The target was a MerR family transcriptional regulator from Bacillales.

Target sequence: MTYHFEIGWCSMRYRLCELPELLEIPRTTIRNWLTIFHEFIPTVHQGKSVFYDQHAVSVLKRIRFLREHLYSHSTIKEILLEEGYETVVITSVI

Starting minibinder sequence: SSEEERREFMRMVRRLLRMLRRVLRAVENGEGDRARQRSIVRLYYRVYRRRRREIGSPPSEDERELERLIRRLFRLLQ

This is the structural model for those sequences.
Amino acid sequence: MTYHFEIGWCSMRYRLCELPELLEIPRTTIRNWLTIFHEFIPTVHQGKSVFYDQHAVSVLKRIRFLREHLYSHSTIKEILLEEGYETVVITSVI
Amino acid sequence: SSEEERREFMRMVRRLLRMLRRVLRAVENGEGDRARQRSIVRLYYRVYRRRRREIGSPPSEDERELERLIRRLFRLLQ
């Protein structure tokens, strides 16, 4: 059965500047994690702008929790993979 | 719980296979970021190798396929 509404805009997309308040994480920390954990953090490109969806937010929240428990960056990547977090899907970049 | 560990490991192997097949398709189509693809394959290999060492049993067919796919991807992504 087809749905009856237009495929609409996702209101759960955030810019980098919105993430520190949302996540209670300093901007510089988020920027570092976006680089370090890039495999697990999808981006949505719309023109020149980069957005982060709810999946990205969930990953960052999990990283925050694990860092609070003093896990290293390397160990966090292994934990994320073992917990079933997918890496960025290379073929579906739009 | 050795049997439970094996089941968890095999679930991970099957998940890694699905993800690696997507990476292979992207590489063959010339799509995506080669450095990111290389980083992902290295991460998968490191986790797989560590967990495989803990299991100790002879590799299943899925594990052999995973190893072949990783080797192929390392060659393609040099």
């Amino acid at each position: 059965m087809t749905y009856h509404f237009e495929i609409g805009w996702c209101s759960m997309r955030y810019r980098l500047c919105e993430l520190p308040e949302l996540l209670e994480i300093p901007r510089t920390t988020i920027r570092n994690w976006l680089t370090i954990f890039h495999e697990f953090i999808p981006t949505v490109h719309q023109g020149k702008s980069v957005f982060y969806d709810q999946h990205a937010v969930s990953v960052l929240k999990r990283i925050r929790f694990l860092r609070e428990h003093l896990y290293s960056h390397s160990t966090i990547k292994e934990i994320l993979l073992e917990e079933g977090y997918e890496t960025v899907v290379i073929t579906s970049v739009i | 719980s050795s049997e439970e560990e094996r089941r968890e490991f095999m679930r991970m192997v099957r998940r890694l296979l699905r993800m690696l097949r997507r990476v292979l398709r992207a590489v063959e189509n010339g799509e995506g970021d080669r450095a990111r693809q290389r980083s992902i394959v290295r991460l998968y290999y490191r986790v797989y190798r560590r967990r495989r060492r803990e299991i100790g049993s002879p590799p299943s067919e899925d594990e052999r396929e995973l190893e072949r796919l990783i080797r192929r991807l390392f060659r393609l992504l040099q």

All structures and binding outcomes here were computed, and none was checked by experiment.

The first mutant, I40V/L43R, changed the binder's second helix, where I40 rested against the target's E39 and T87, and L43 against its F40 and K77. It was predicted to diminish binding sharply, so the starting design remained the reference. No reliable binding arrangement emerged. An arginine beside an aromatic ring and a lysine may have been unwelcome, but the shorter valine could also have contributed.

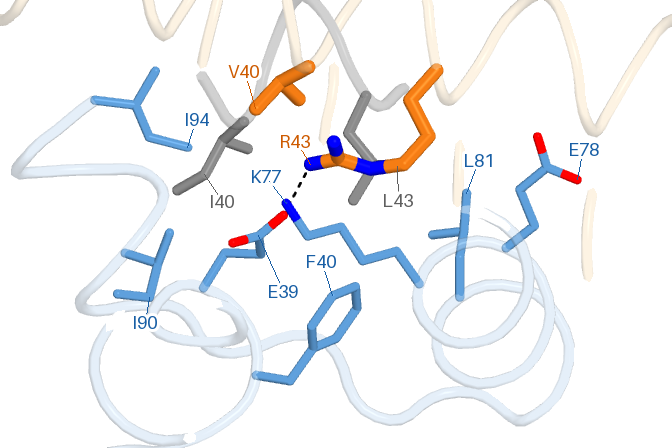
I40V/L43R near target residues E39, F40 and K77, with old side chains gray, new ones orange and the target's residues blue. Dashes in these pictures mark polar contacts in a single prediction; the text follows the consensus of the predictions, so the two can differ.

D33S replaced a binder loop residue that had no consistent contact with the target. Predicted binding was greatly impaired, and the mutant could not be placed with confidence. The contacts did not explain this loss.

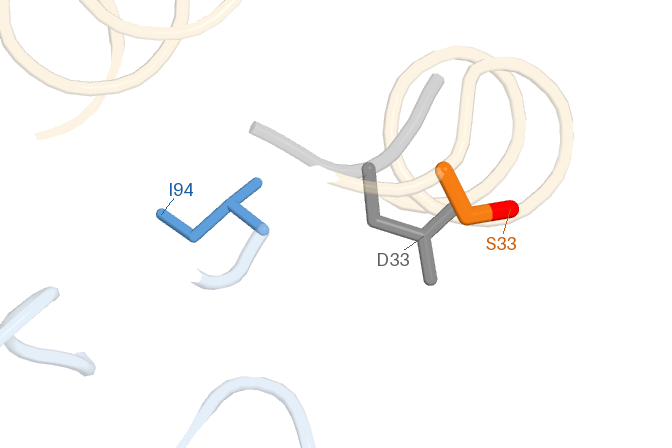
D33S with target residue I94.

V47S altered a second-helix valine that lay against the target's E78 and L81. Predicted binding was essentially unchanged, and the reference was kept. The serine hydrogen-bonded to E78 and the binder shifted: its R15 replaced its R22 as the salt-bridge partner of the target's E86, and its L16 left the target's L81. New polar contacts may have offset the lost packing.

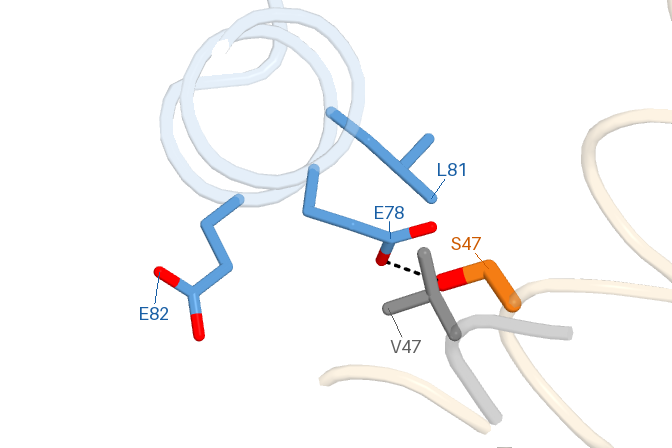
V47S with target residues E78, L81 and E82.

I40S/Y44F combined substitutions at I40, which met the target's E39 and T87, and Y44, which packed against its L81 and T87 and hydrogen-bonded to the latter. The pair was predicted to impair binding and gave no dependable pose. Serine removed nonpolar bulk and phenylalanine removed a hydroxyl, but their effects could not be separated.

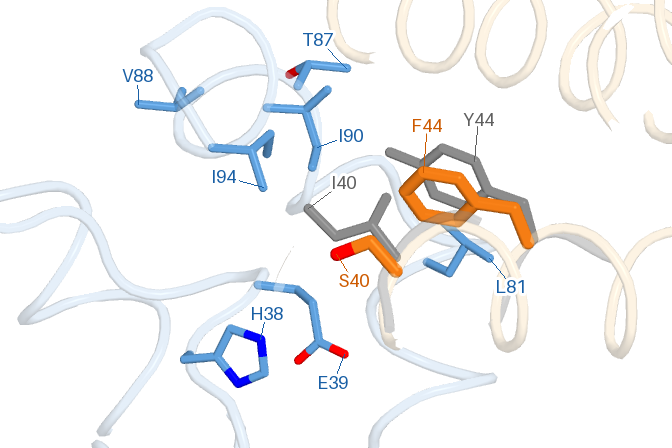
I40S/Y44F with target residues E39, L81 and T87.

V47K put a lysine in place of the valine adjoining the target's E78 and L81. A large drop in binding was predicted, with no trustworthy model of the complex. Nearby glutamates might seem to invite a positive charge, but since serine was tolerated, the likelier lesson is that a long, charged chain fitted poorly.

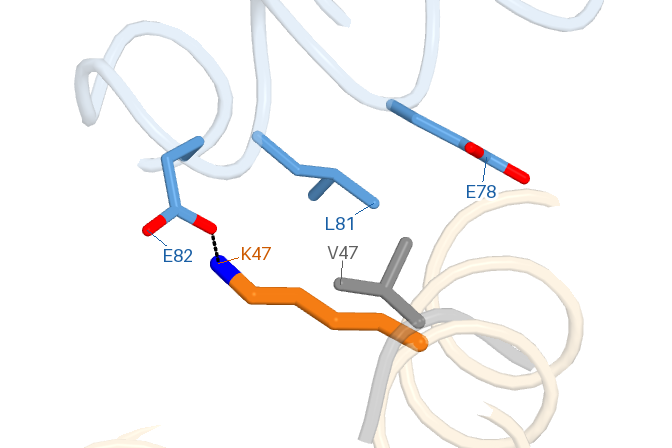
V47K with target residues E78, L81 and E82.

In the binder's first helix, M12E changed a methionine that only grazed the target's E82. It was predicted to diminish binding severely, and its placement was uncertain. Repulsion between the new glutamate and E82 was a plausible cause.

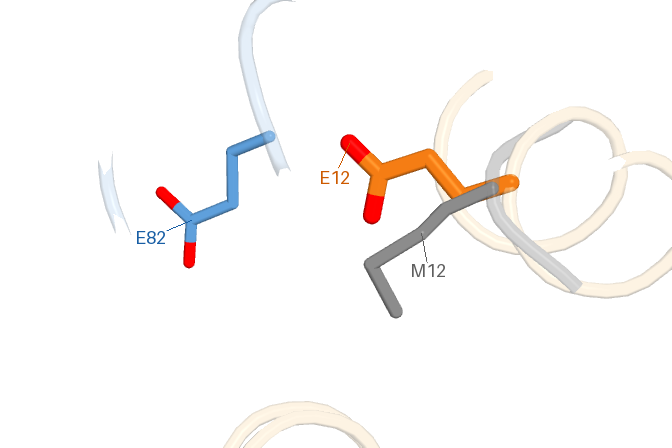
M12E laid onto the reference pose, beside target residue E82.

Q37L replaced a second-helix glutamine that made no lasting contact with the target. It was predicted to boost binding greatly and became the reference. The leucine packed against the target's V89, while binder E31 reached the target's I90 and binder R36 gained a hydrogen bond to the backbone of its V88. A nonpolar side chain probably suited this hydrophobic stretch of loop and helped its neighbors settle there.

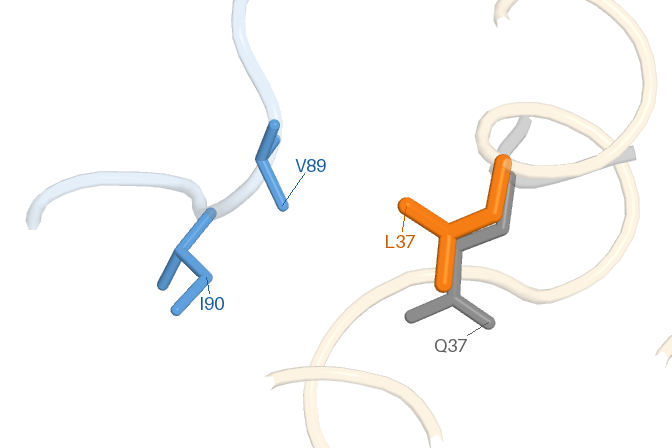
Q37L with target residues V89 and I90.

R36Q/R46H, made on this new reference, removed two second-helix arginines. R36 had lain against the target's H38 and hydrogen-bonded to the backbone of H38 and V88, while R46 formed a salt bridge with its E78. The mutant was predicted to impair binding heavily and had no convincing pose. Both replacements were shorter and largely uncharged, so either could have been responsible.

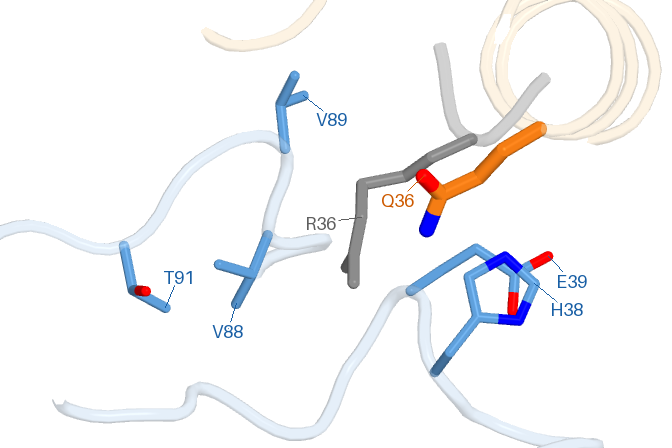
R36Q, one substitution of the pair, with target residues H38 and V88.

R51L changed a second-helix arginine that, in the current reference, only brushed the target's E82. Predicted binding fell steeply, and no reliable pose was found. So faint a contact hardly explained the result, although a positive charge near the target's glutamates may have helped even at a distance.

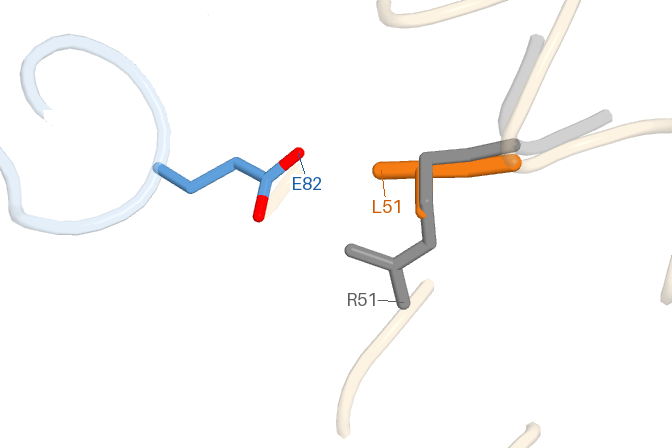
R51L with target residue E82.

V27I enlarged a first-helix residue with no regular target contact. It left predicted binding about the same and was not carried forward. The isoleucine also stayed clear of the target, while binder M19 picked up a contact with the target's T87. An extra methyl group away from the interface apparently mattered little.

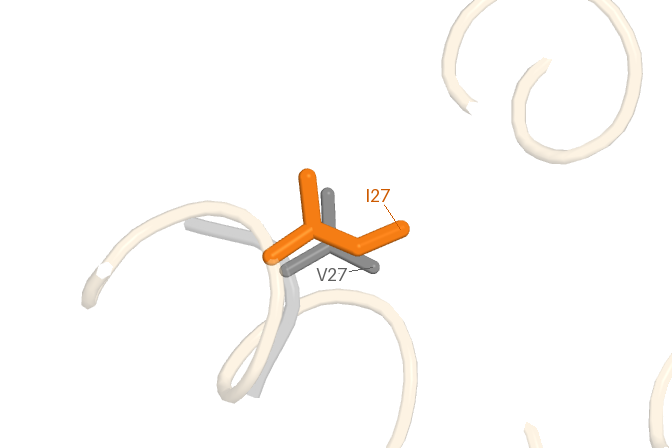
V27I, with no target residue close enough to be drawn.

I40N put a polar amide in place of the isoleucine seated on the target's E39 and T87. This was predicted to diminish binding. The asparagine made only glancing contact with those residues and the target's V88. Binder R36 lost its backbone hydrogen bonds and binder L37 left the target's V89, although the first helix gained contacts. Isoleucine's nonpolar bulk probably helped seat this end of the second helix.

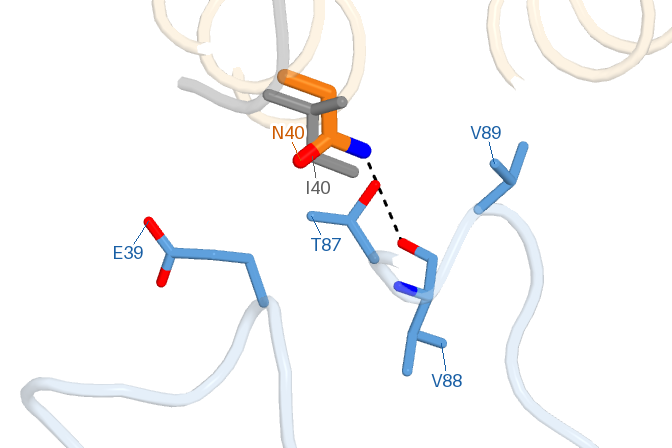
I40N with target residues E39, T87, V88 and V89.

R15T shortened a first-helix arginine that hydrogen-bonded to the backbone of the target's L81 and lay against its G84. The substitution was predicted to impair binding substantially. Threonine made no sustained contact, probably because it lacked the reach. Exposed backbone carbonyls at the end of a helix, where L81 sat, are natural partners for arginine.

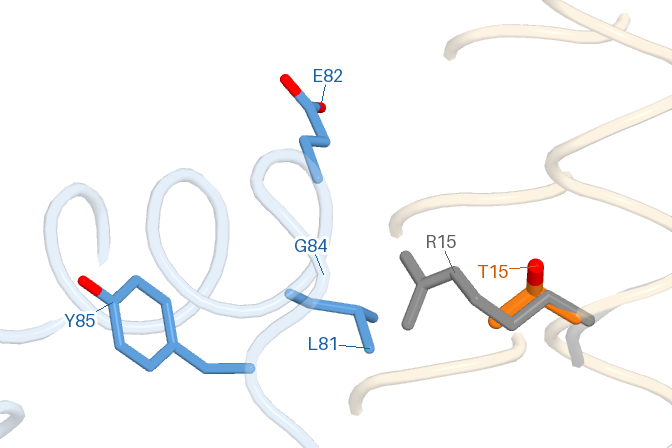
R15T with target residues L81 and G84.

Y44L replaced the tyrosine that spanned the target's L81 and T87 and hydrogen-bonded to T87. Binding was predicted to diminish greatly. The leucine kept the L81 contact but not those with T87. Binder L37 also left the target's V89, and binder V47 its E82, despite gains along the first helix. Leucine may have seated the second helix less well in this setting.

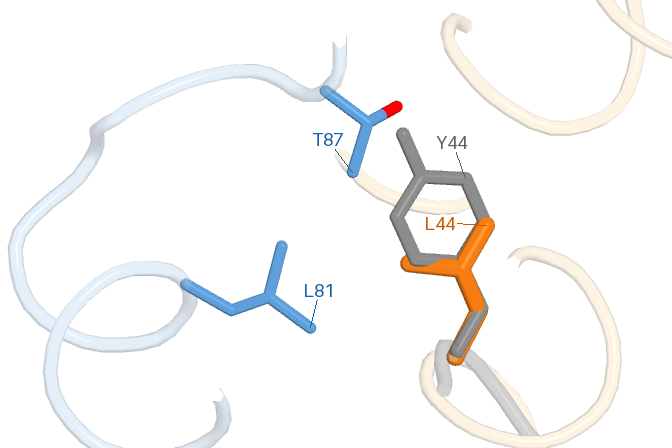
Y44L with target residues L81 and T87.

L43I swapped one isomer for another at a residue now packed against the target's F40, K77 and E78. It was predicted to impair binding severely, leaving the pose unresolved. Isoleucine is just as nonpolar but branches closer to the backbone, so shape probably mattered here.

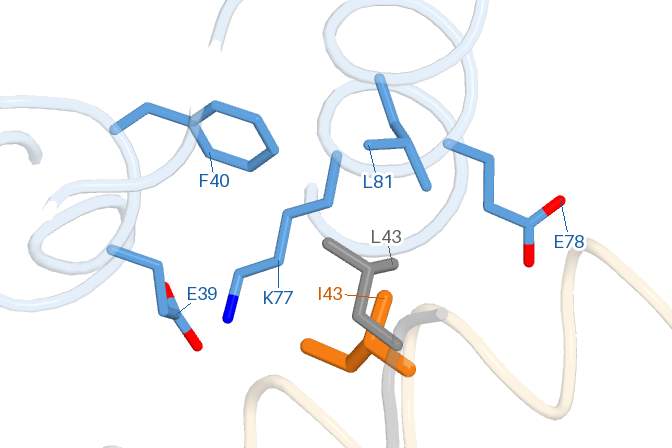
L43I laid onto the reference pose, with target residues F40, K77 and E78.

E31Q neutralized the binder loop glutamate that leaned on the target's I90. A large loss of binding was predicted, and no credible pose emerged. Packing against an isoleucine needs no charge, so the contacts left this unexplained.

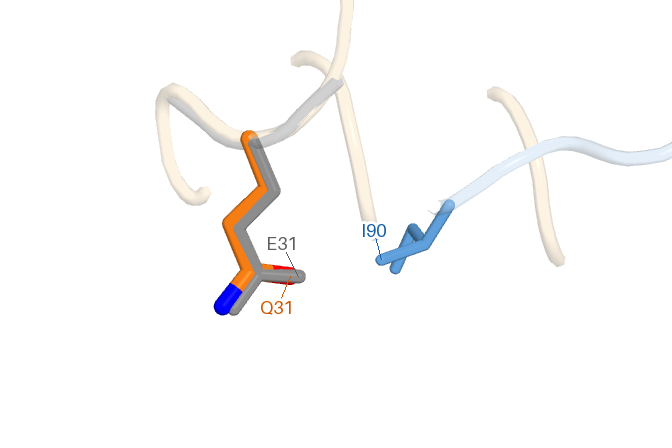
E31Q laid onto the reference pose, beside target residue I90.

R15Q/R46H replaced R15, which engaged the target's L81 backbone and G84, and R46, the salt-bridge partner of its E78. Together they were predicted to diminish binding sharply. The glutamine merely skimmed G84, while the histidine still touched E78 and hydrogen-bonded to it. The lost backbone bond echoed R15T and made position 15 a likely culprit, though giving up the salt bridge may also have hurt.

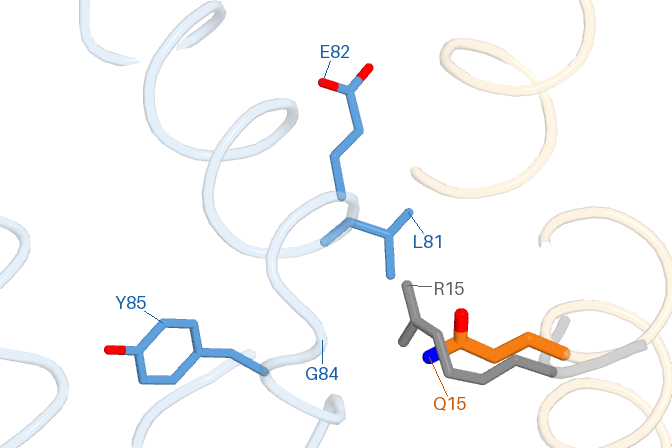
R15Q, one substitution of the pair, with target residues L81 and G84.

E31I placed a hydrophobic residue where the loop glutamate met the target's I90. It was predicted to impair binding. The isoleucine still packed on I90, but binder A26 lost its contact there, while binder R18 gained a salt bridge with the target's E86. Since glutamine also fared poorly, the glutamate's charge may have helped in a way these contacts did not show.

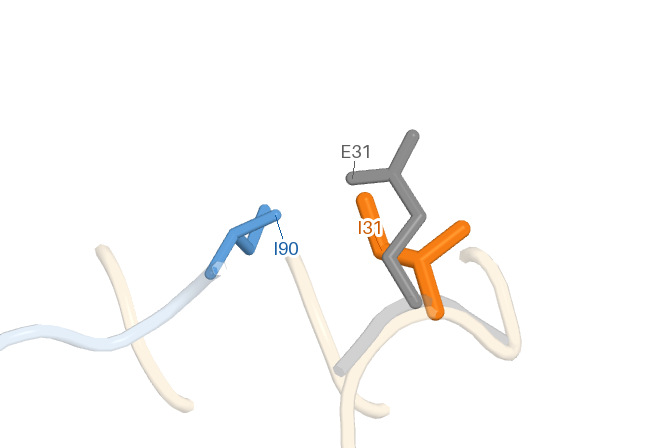
E31I with target residue I90.

M12F/Y44I changed M12, which by now had no persistent target contact, and Y44, which contacted the target's L81 and T87. The pair was predicted to improve binding and became the reference. F12 packed against the target's E82, and I44 kept L81 while giving up T87. Binder R15 added a hydrogen bond to the target's E82 backbone, R22 added one to its T87 backbone, and M19 moved from its E86 to its L81. Closer engagement of the first helix may have compensated for losing the tyrosine. However, Y44L had also gained first-helix contacts, and neither substitution was tested alone, so the credit could not be assigned.

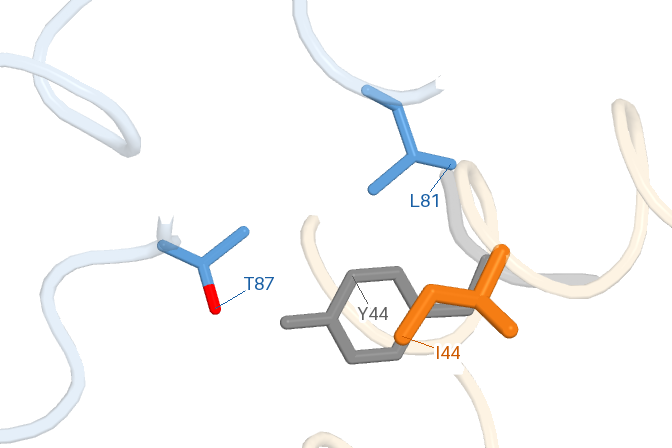
Y44I, one substitution of the pair, with target residues L81 and T87.

The best design overall was therefore M12F/Q37L/Y44I, with a confidently modelled interface and a large predicted gain in binding over the start.

Final sequence: SSEEERREFMRFVRRLLRMLRRVLRAVENGEGDRARLRSIVRLIYRVYRRRRREIGSPPSEDERELERLIRRLFRLLQ

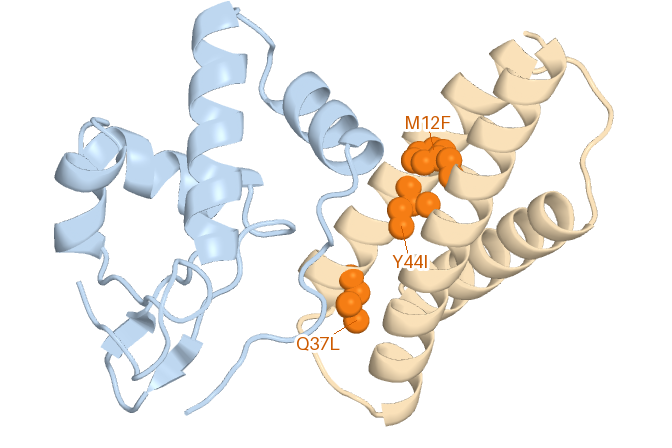
The final complex, with the target pale blue, the binder pale orange and the side chains that differ from the start as orange spheres.

The predictions favored a nonpolar center with arginines around it. Binder L16, M19, L43, I44 and V47 gathered on the target's L81, with L43 also meeting its F40 and K77. Position 43 favored leucine over even its isomer, and position 47 accepted small side chains. Along the target's loops, the predictions favored isoleucine at binder position 40, against E39 and T87, and leucine at 37, against V89, the only single substitution predicted to boost binding. Phenylalanine at 12 and isoleucine at 44 were supported only as a pair.

Around that center, binder R15 and R36 reached the target's backbone, R22 paired with its E86, and R46 and R50 engaged its acidic E78 and E82 patch. Among these, only R15 was tested by a single substitution. The predictions argued against shortening it, and against glutamate at 12, asparagine at 40, leucine alone at 44 or lysine at 47. They also favored keeping binder E31, D33 and R51, whose modest or absent contacts gave little warning of the predicted cost of replacing them.